# Reading mutations in a nanobody against ArdR

The target is the antirestriction protein ArdR from the Pseudomonas syringae group.

Target sequence: MQQLIEALRSTAAKWRAGNLEYREGVVLIWQGAVYGWKDSLRDPSDENPGVYAVNETDHIFIAEGGDECNGAKCWVAAVLDNK

Starting nanobody, numbered sequentially like the target: QVQLQESGGGLVQAGGSLRLSCATSTHLRSLYLMAWFRQAPGKEREFVAVLRPPLGRTDYANSVKNRFTISRDNAKNTVYLQMNSLKPEDTAVYYCAAKTGLRRSISDQKHYNWGQGTQVTVSS

The two are predicted to dock like this:
């Protein structure tokens, strides 16, 4: 849903604006709140399935597969070209 | 896998101060949390302090509140434990630990990365 994409981008942008050292990498969002950041889109098994990651150019990824005990299997692009 | 290396342990007089360091092999900001634990001979490992790097939150065990301070240097990928007003009961091996993501563990501490420990001895 377009509304979710806009909320994720807004949430990540707000967090980056208050955390200027975090200029690259991905902002990690769980249930609408930022909980972390990583320097690259990596290690999906560190995260619960359903975690969102937003990179510095507003591309959105979701952690898919696996389960909460073992973590996700992969990161998947959450849809549209963000140019 | 995150590698952790503690340093800064040693012998100190009661009332003195000591600063422990924990160097990590990755950006601190990429960790979900960093923590210090300690284990005295014959006792279970106990929580001392925690830092959640992206959130900037810290917390402490009641026994060390107002005496110990956890801090970080992001440029050096290092977490510190400043220990002031040391007491003989603070004598223990101090361990640095890290958790790399949100994932719920099947086993509590199996998914933590642990350092090798550094000995702190406080003499009266």
């Amino acid at each position: 849903m377009q509304q979710l994409i806009e909320a994720l981008r807004s949430t990540a942008a707000k967090w980056r604006a208050g955390n200027l050292e975090y200029r690259e990498g991905v902002v990690l969002i769980w249930q609408g709140a930022v909980y972390g950041w990583k320097d690259s889109l990596r290690d999906p098994s560190d995260e619960n399935p359903g975690v969102y990651a937003v990179n510095e150019t507003d591309h959105i990824f979701i952690a898919e597969g696996g389960d909460e005990c073992n973590g996700a299997k992969c990161w998947v692009a959450a849809v549209l070209d963000n140019k | 896998q995150v590698q952790l290396q503690e340093s800064g342990g040693g012998l100190v007089q009661a009332g003195g101060s000591l600063r422990l360091s924990c160097a990590t092999s990755t950006h601190l900001r990429s960790l979900y949390l960093m923590a210090w634990f300690r284990q005295a001979p014959g006792k279970e490992r106990e929580f001392v302090a925690v830092l959640r790097p992206p959130l900037g939150r810290t917390d402490y065990a009641n026994s060390v509140k107002n005496r110990f301070t956890i801090s970080r240097d992001n440029a050096k990928n290092t977490v510190y434990l400043q220990m002031n007003s040391l007491k003989p009961e603070d004598t223990a091996v101090y361990y640095c630990a890290a958790k790399t993501g949100l994932r719920r563990s099947i086993s509590d501490q199996k998914h933590y990365n642990w350092g090798q420990g550094t000995q702190v001895t406080v003499s009266s």

All structures and binding outcomes here are computational predictions, and none has been measured.

## Y32F and G101Q

Each mutant is compared with the template, the best design so far. Initially this is the starting nanobody, which has no reliable placement on ArdR and so no known contacts. What happens when Tyr32 in CDR1 loses its hydroxyl and Gly101 in CDR3 becomes glutamine?

Result: The predicted effect is negative, and both mutations are dropped. The placement remains uncertain, so contacts offer no explanation.

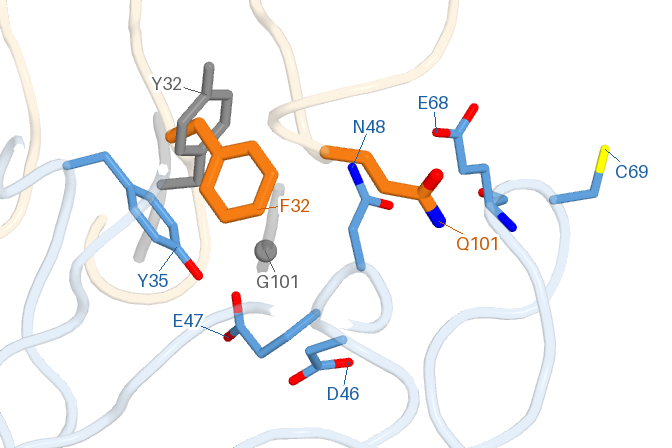
Y32F and G101Q with target Tyr35, Asp46, Glu47, Asn48, Glu68 and Cys69; old side chains are gray, new ones orange and target residues blue. The close-ups each come from a single predicted structure, whose polar contacts are dashed; the text goes by what most predictions agree on, which may be fewer bonds.

## R103Q

Arg103 in CDR3 likewise has no established partner. How does neutral glutamine fare in its place?

Result: The mutant is predicted to bind more weakly, so arginine stays. Neither version docks convincingly, leaving the cause open.

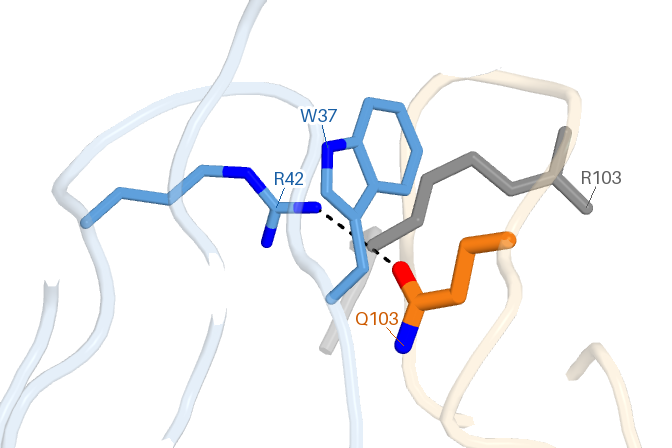
R103Q with target Trp37 and Arg42, the old binder overlaid on the new pose.

## R104G

The neighboring Arg104 also lacks assignable contacts. What comes of removing its side chain?

Result: The predicted effect is positive, and R104G enters the template. A credible complex appears, with Gly104 grazing target Asn48 and Glu68. Glycine's small size and flexibility probably let CDR3 settle against the target.

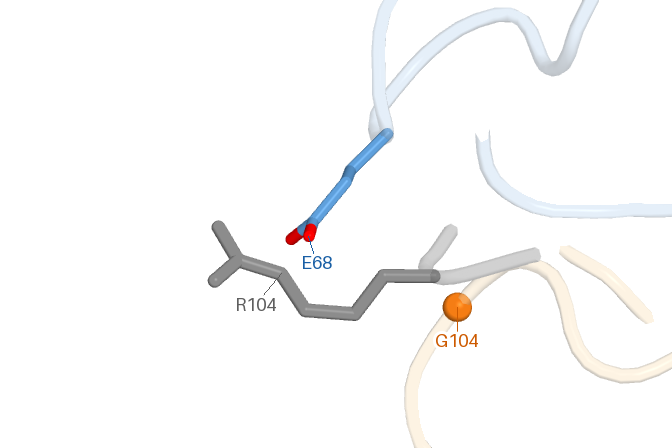
R104G with target Glu68.

## S30D

Ser30 in CDR1 rests against target Lys38 and hydrogen-bonds to the backbone of Asp39. Does a negative charge suit this spot?

Result: Predicted binding is essentially unchanged, and the template stands. Asp30 keeps both contacts and forms a salt bridge with target Arg42, but sits near the like charge of Asp39. Elsewhere, Gly104 gains a backbone hydrogen bond with target Glu68, while Arg29 loses a salt bridge with target Glu21. Gains and losses seem to cancel.

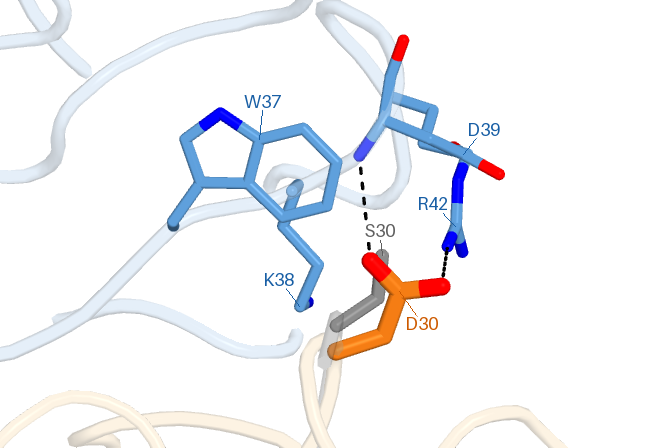
S30D with target Trp37, Lys38, Asp39 and Arg42.

## S30T and T100R

Ser30, beside target Lys38 and Asp39, gains a methyl group. Arginine replaces Thr100 in CDR3, which hydrogen-bonds to target Asp46 and, through its backbone, to Lys38. How does the pair perform?

Result: This mutant is predicted to bind more tightly and becomes the template. Arg100 keeps the Lys38 bond and forms salt bridges with target Asp43 and Asp46, which plausibly outweigh repulsion from nearby Arg42. Thr30 now lies against target Trp37 and bonds to Lys38 through its backbone. Binder Leu55 also meets target Tyr35, and Gly104 bonds with the Glu68 backbone. Neither mutation can be credited alone.

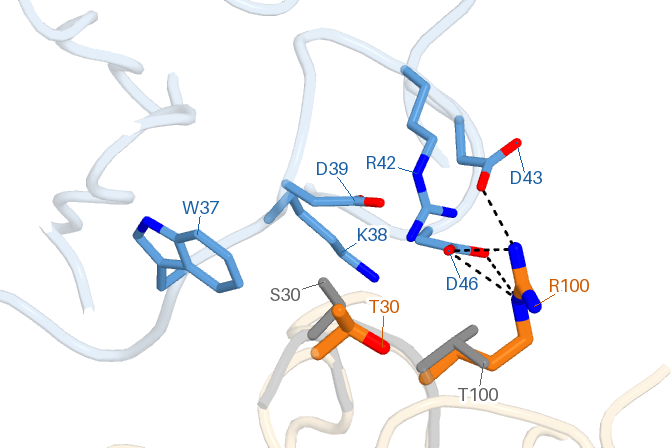
T100R and S30T with target Trp37, Lys38, Asp39, Arg42, Asp43 and Asp46.

## T30L

Thr30 touches target Trp37 and makes a backbone hydrogen bond to Lys38. What would a larger, hydrophobic leucine do?

Result: The predicted effect is negative, so threonine remains. Leu30 contacts both residues but loses the hydrogen bond. Its bulk may displace the backbone from a spot that accommodates smaller, polar residues.

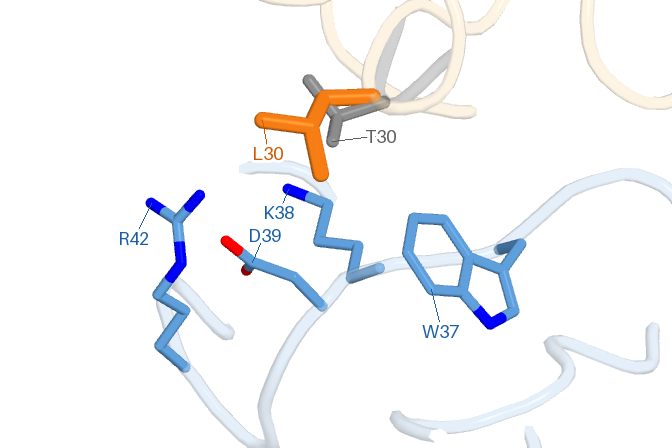
T30L with target Trp37, Lys38, Asp39 and Arg42.

## G101Q

Gly101 makes only glancing contact with target Asp46 and Glu47. What does glutamine do here, this time on its own?

Result: Much weaker binding is predicted, and glycine is kept. The nanobody docks differently, with Gln101 against target Tyr22 and Trp37. The original arrangement probably needs glycine's compactness or backbone freedom.

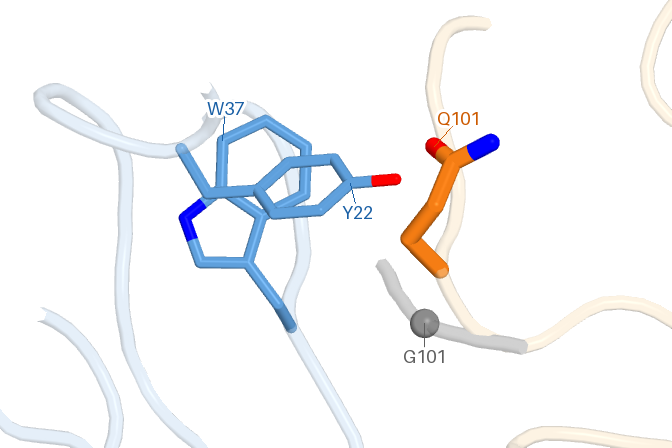
G101Q with target Tyr22 and Trp37, the old binder overlaid on the new pose.

## P54A

Pro54 in CDR2 sits against Gly36, in a target strand. What follows when alanine replaces its rigid ring?

Result: The mutant is predicted to bind more tightly, and P54A is carried forward. Ala54 keeps the Gly36 contact and adds a backbone hydrogen bond to target Trp15, although Leu55 leaves target Tyr35. A less constrained loop may reach Trp15 more easily.

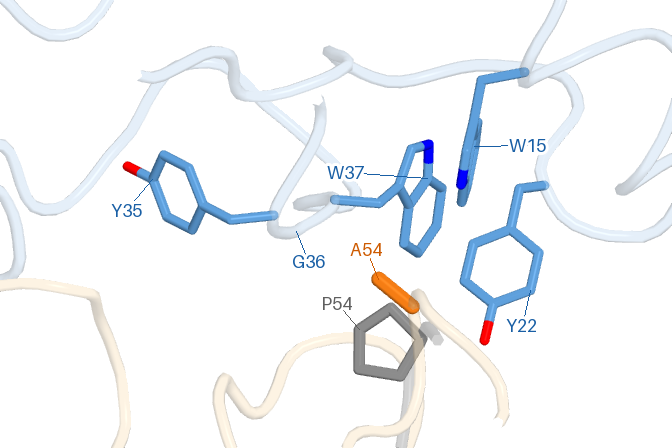
P54A with target Trp15, Tyr22, Tyr35, Gly36 and Trp37.

## R29L

Arg29 in CDR1 lies against the aromatic rings of target Tyr22 and Trp37. How does leucine compare?

Result: The predicted effect is strongly negative, and Arg29 stays. The mutant has no dependable placement on the target. Leucine may lack the reach and polar tip with which arginine engages these rings.

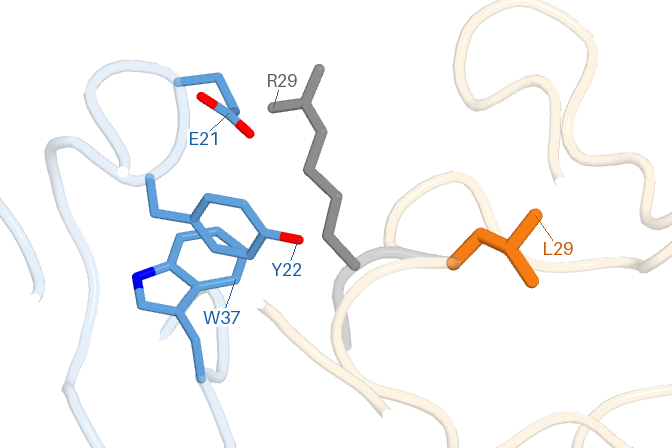
R29L with target Glu21, Tyr22 and Trp37, the mutant overlaid on the earlier design's pose.

## Y32W

The binder's Tyr32 leans on target Tyr35. What does a bigger ring system bring?

Result: This mutant is predicted to bind much more weakly and is set aside. Trp32 still meets Tyr35, but binder Arg103 no longer nestles against target Asp46. The larger ring may disturb CDR3, though this modest contact change hardly explains so large a drop.

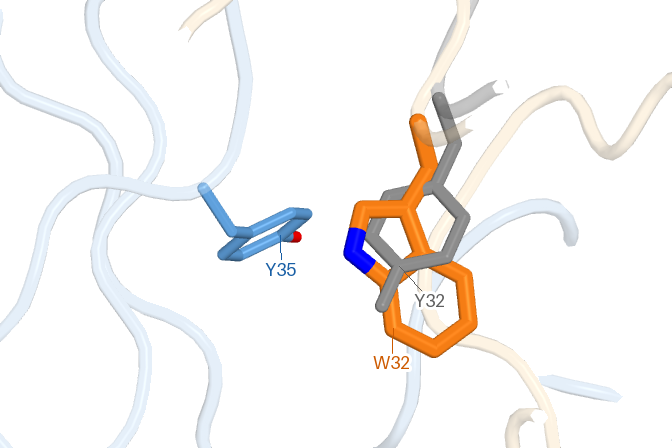
Y32W with target Tyr35.

## R29D

Arg29 still rests on target Tyr22 and Trp37. What if it becomes a short, negatively charged aspartate?

Result: The predicted effect is negative, and the template is unchanged. Asp29 touches both rings and hydrogen-bonds to Tyr22, but may give up favorable cation–aromatic attraction. Since it fares less badly than leucine, polarity appears to matter as well as charge.

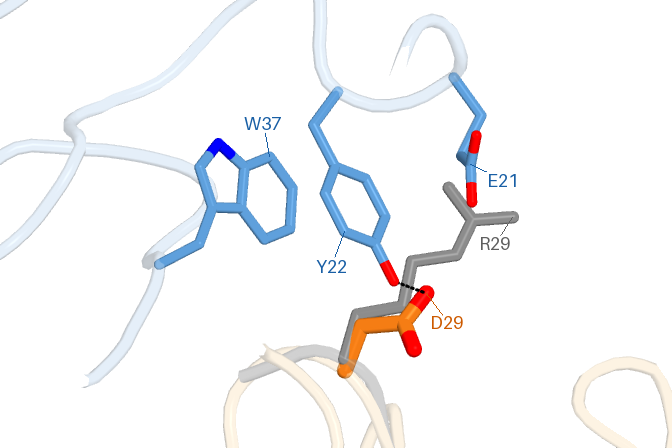
R29D with target Glu21, Tyr22 and Trp37.

## Y32D and R100Y

Aspartate replaces Tyr32, the partner of target Tyr35. Tyrosine replaces Arg100, which forms salt bridges with target Asp43 and Asp46. How does this redistribution of rings and charges fare?

Result: Predicted binding is far weaker, and neither mutation is kept. No trustworthy complex emerges. Losing the aromatic contact, the salt bridges or both could be responsible.

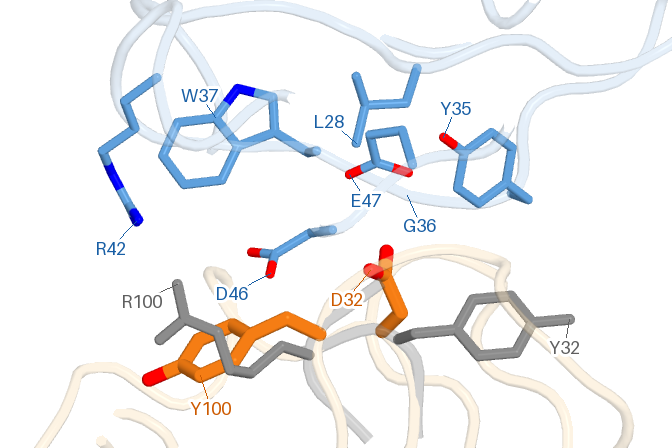
R100Y and Y32D with target Leu28, Tyr35, Gly36, Trp37, Arg42, Asp46 and Glu47.

## L102G

Leu102 in CDR3 presses against target Trp30 and Tyr35, while its backbone hydrogen-bonds to Asp46 and Glu47. What happens without its side chain?

Result: The mutant is predicted to bind more weakly, so leucine stays. The backbone bonds survive, but the aromatic contacts vanish and the nanobody shifts. Leucine likely anchors the loop on this hydrophobic patch.

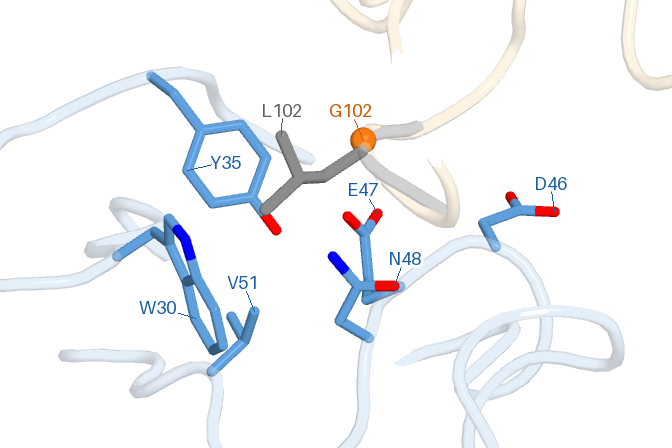
L102G with target Trp30, Tyr35, Asp46, Glu47, Asn48 and Val51.

## L102I

Isoleucine is the same size as Leu102 but branches closer to the backbone. How does it sit against target Trp30 and Tyr35?

Result: The predicted effect is neutral, and the template keeps leucine. Ile102 preserves the aromatic contacts and backbone bonds and also touches target Asn48. The patch seems indifferent to this change in branching.

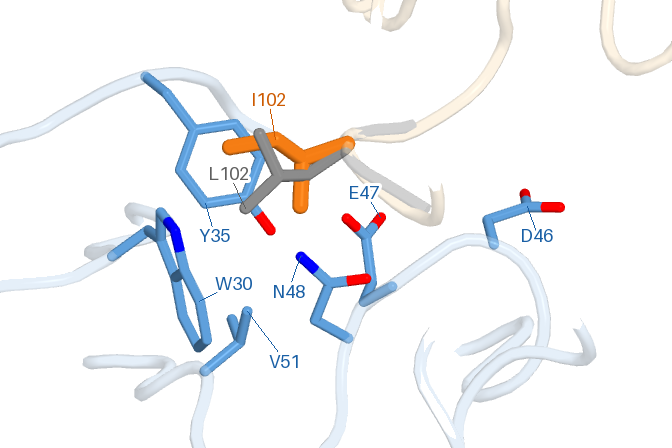
L102I with target Trp30, Tyr35, Asp46, Glu47, Asn48 and Val51.

## R100S and G104R

Serine replaces Arg100, the partner of target Asp43 and Asp46. Arginine returns in place of Gly104, whose backbone bonds to target Asn48 and Glu68. What does moving the charge along CDR3 do?

Result: The predicted effect is strongly negative, and both mutations are discarded. Ser100 only brushes target Lys38, Asp46 and Glu47. Arg104 trades glycine's bonds for contact with target Cys69 and a bond to its backbone. Arg103 switches a hydrogen bond from target Asn70 to Cys69, and Thr30 loses its bond to target Lys38. Lost salt bridges and added bulk may both contribute.

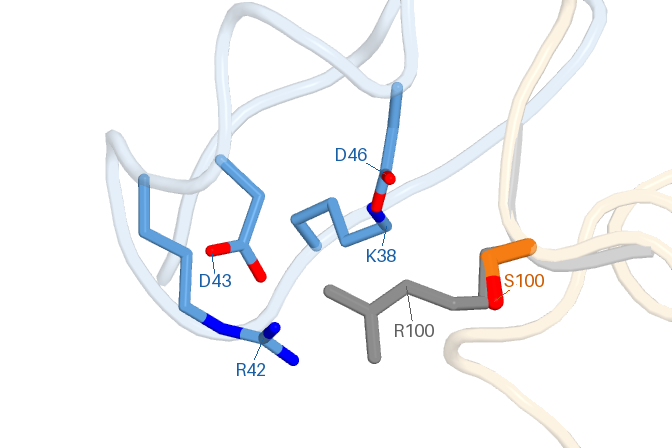
R100S with target Lys38, Arg42, Asp43 and Asp46.

## H111Y

His111 in CDR3 just skims Cys69, in a target loop. How does tyrosine fare there?

Result: Tighter binding is predicted, and H111Y joins the template. Tyr111 settles against Cys69, probably helped by its longer reach. Arg103 bonds to the backbone of target Cys69 instead of Asn70, and Gly104 loses its bond to target Asn48.

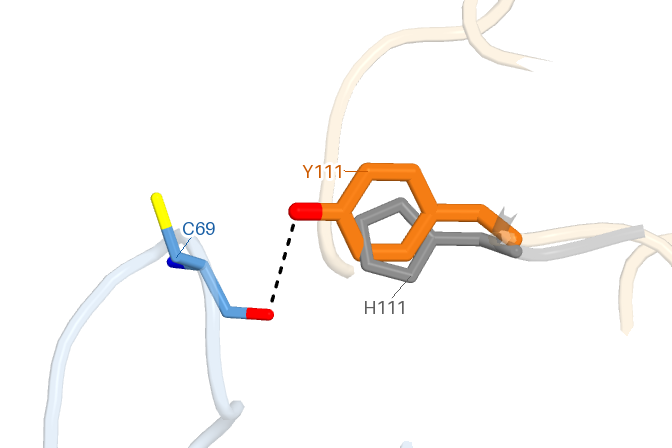
H111Y with target Cys69.

## L102Y

Leu102 now contacts target Trp30, Tyr35 and Asn48. What does an aromatic side chain do among these neighbors?

Result: The mutant is predicted to bind much more weakly, and leucine is retained. Tyr102 keeps leucine's contacts and adds a hydrogen bond to Trp30, while Gly104 regains its bond to Asn48. These contacts do not explain the decline, though the rigid ring may crowd the site.

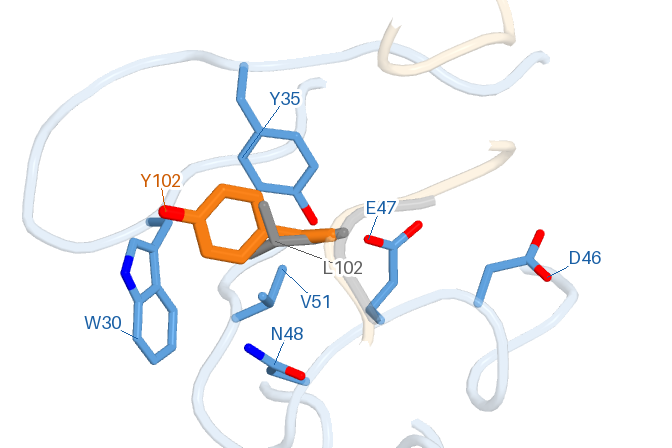
L102Y with target Trp30, Tyr35, Asp46, Glu47, Asn48 and Val51.

## A54P and R100T

Ala54 touches target Gly36 and bonds to Trp15, while Arg100 pairs with target Asp43 and Asp46. What happens when both revert to their starting residues?

Result: The predicted effect is strongly negative, so the template stands. The nanobody adopts another orientation, with Pro54 against target Trp30, Tyr35 and Asn48, and Thr100 against Tyr22. This fits the earlier gains at these positions but does not separate their contributions.

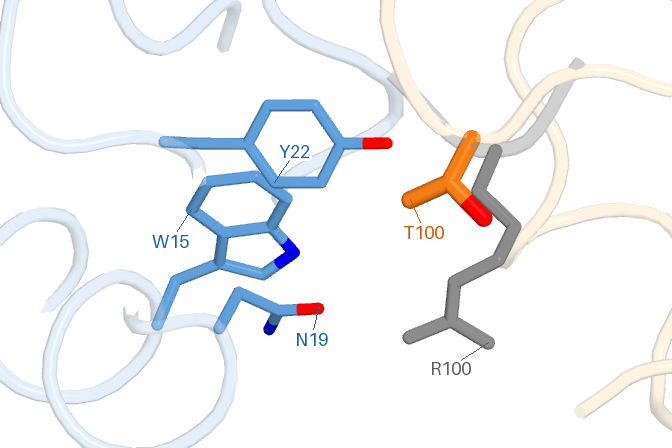
R100T with target Trp15, Asn19 and Tyr22, the old binder overlaid on the new pose.

## What ArdR wants from a binder

The best design carries S30T, P54A, T100R, R104G and H111Y. It has a confidently modelled interface and is predicted to bind much more tightly than the starting nanobody.

Final sequence: QVQLQESGGGLVQAGGSLRLSCATSTHLRTLYLMAWFRQAPGKEREFVAVLRPALGRTDYANSVKNRFTISRDNAKNTVYLQMNSLKPEDTAVYYCAAKRGLRGSISDQKYYNWGQGTQVTVSS

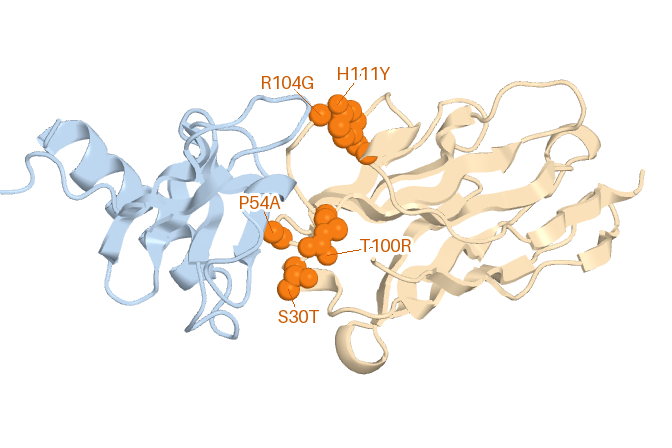
The final complex, with the target pale blue, the binder pale orange and side chains that differ from the start as orange spheres.

In CDR3, the predictions favor arginine at 100, facing target Asp43 and Asp46, although it was never changed alone. They favor glycine at 101 and 104, leucine or isoleucine at 102 against target Trp30 and Tyr35, and tyrosine at 111 against Cys69. Arg103 is worth keeping, as it touches target Asp46, Glu47 and the Cys69–Gly71 loop and hydrogen-bonds to the backbones of Ser45, Asp46 and Cys69.

In CDR1, they favor arginine at 29 against target Tyr22 and Trp37, a small polar residue at 30 beside Lys38, and tyrosine at 32 against Tyr35. In CDR2, alanine is preferred to proline at 54, near target Trp15 and Gly36.

The predictions argue against extra bulk at binder positions 30, 32, 101, 102 and 104, against stripping the side chain from 102, and against replacing the arginines at 29, 100 and 103.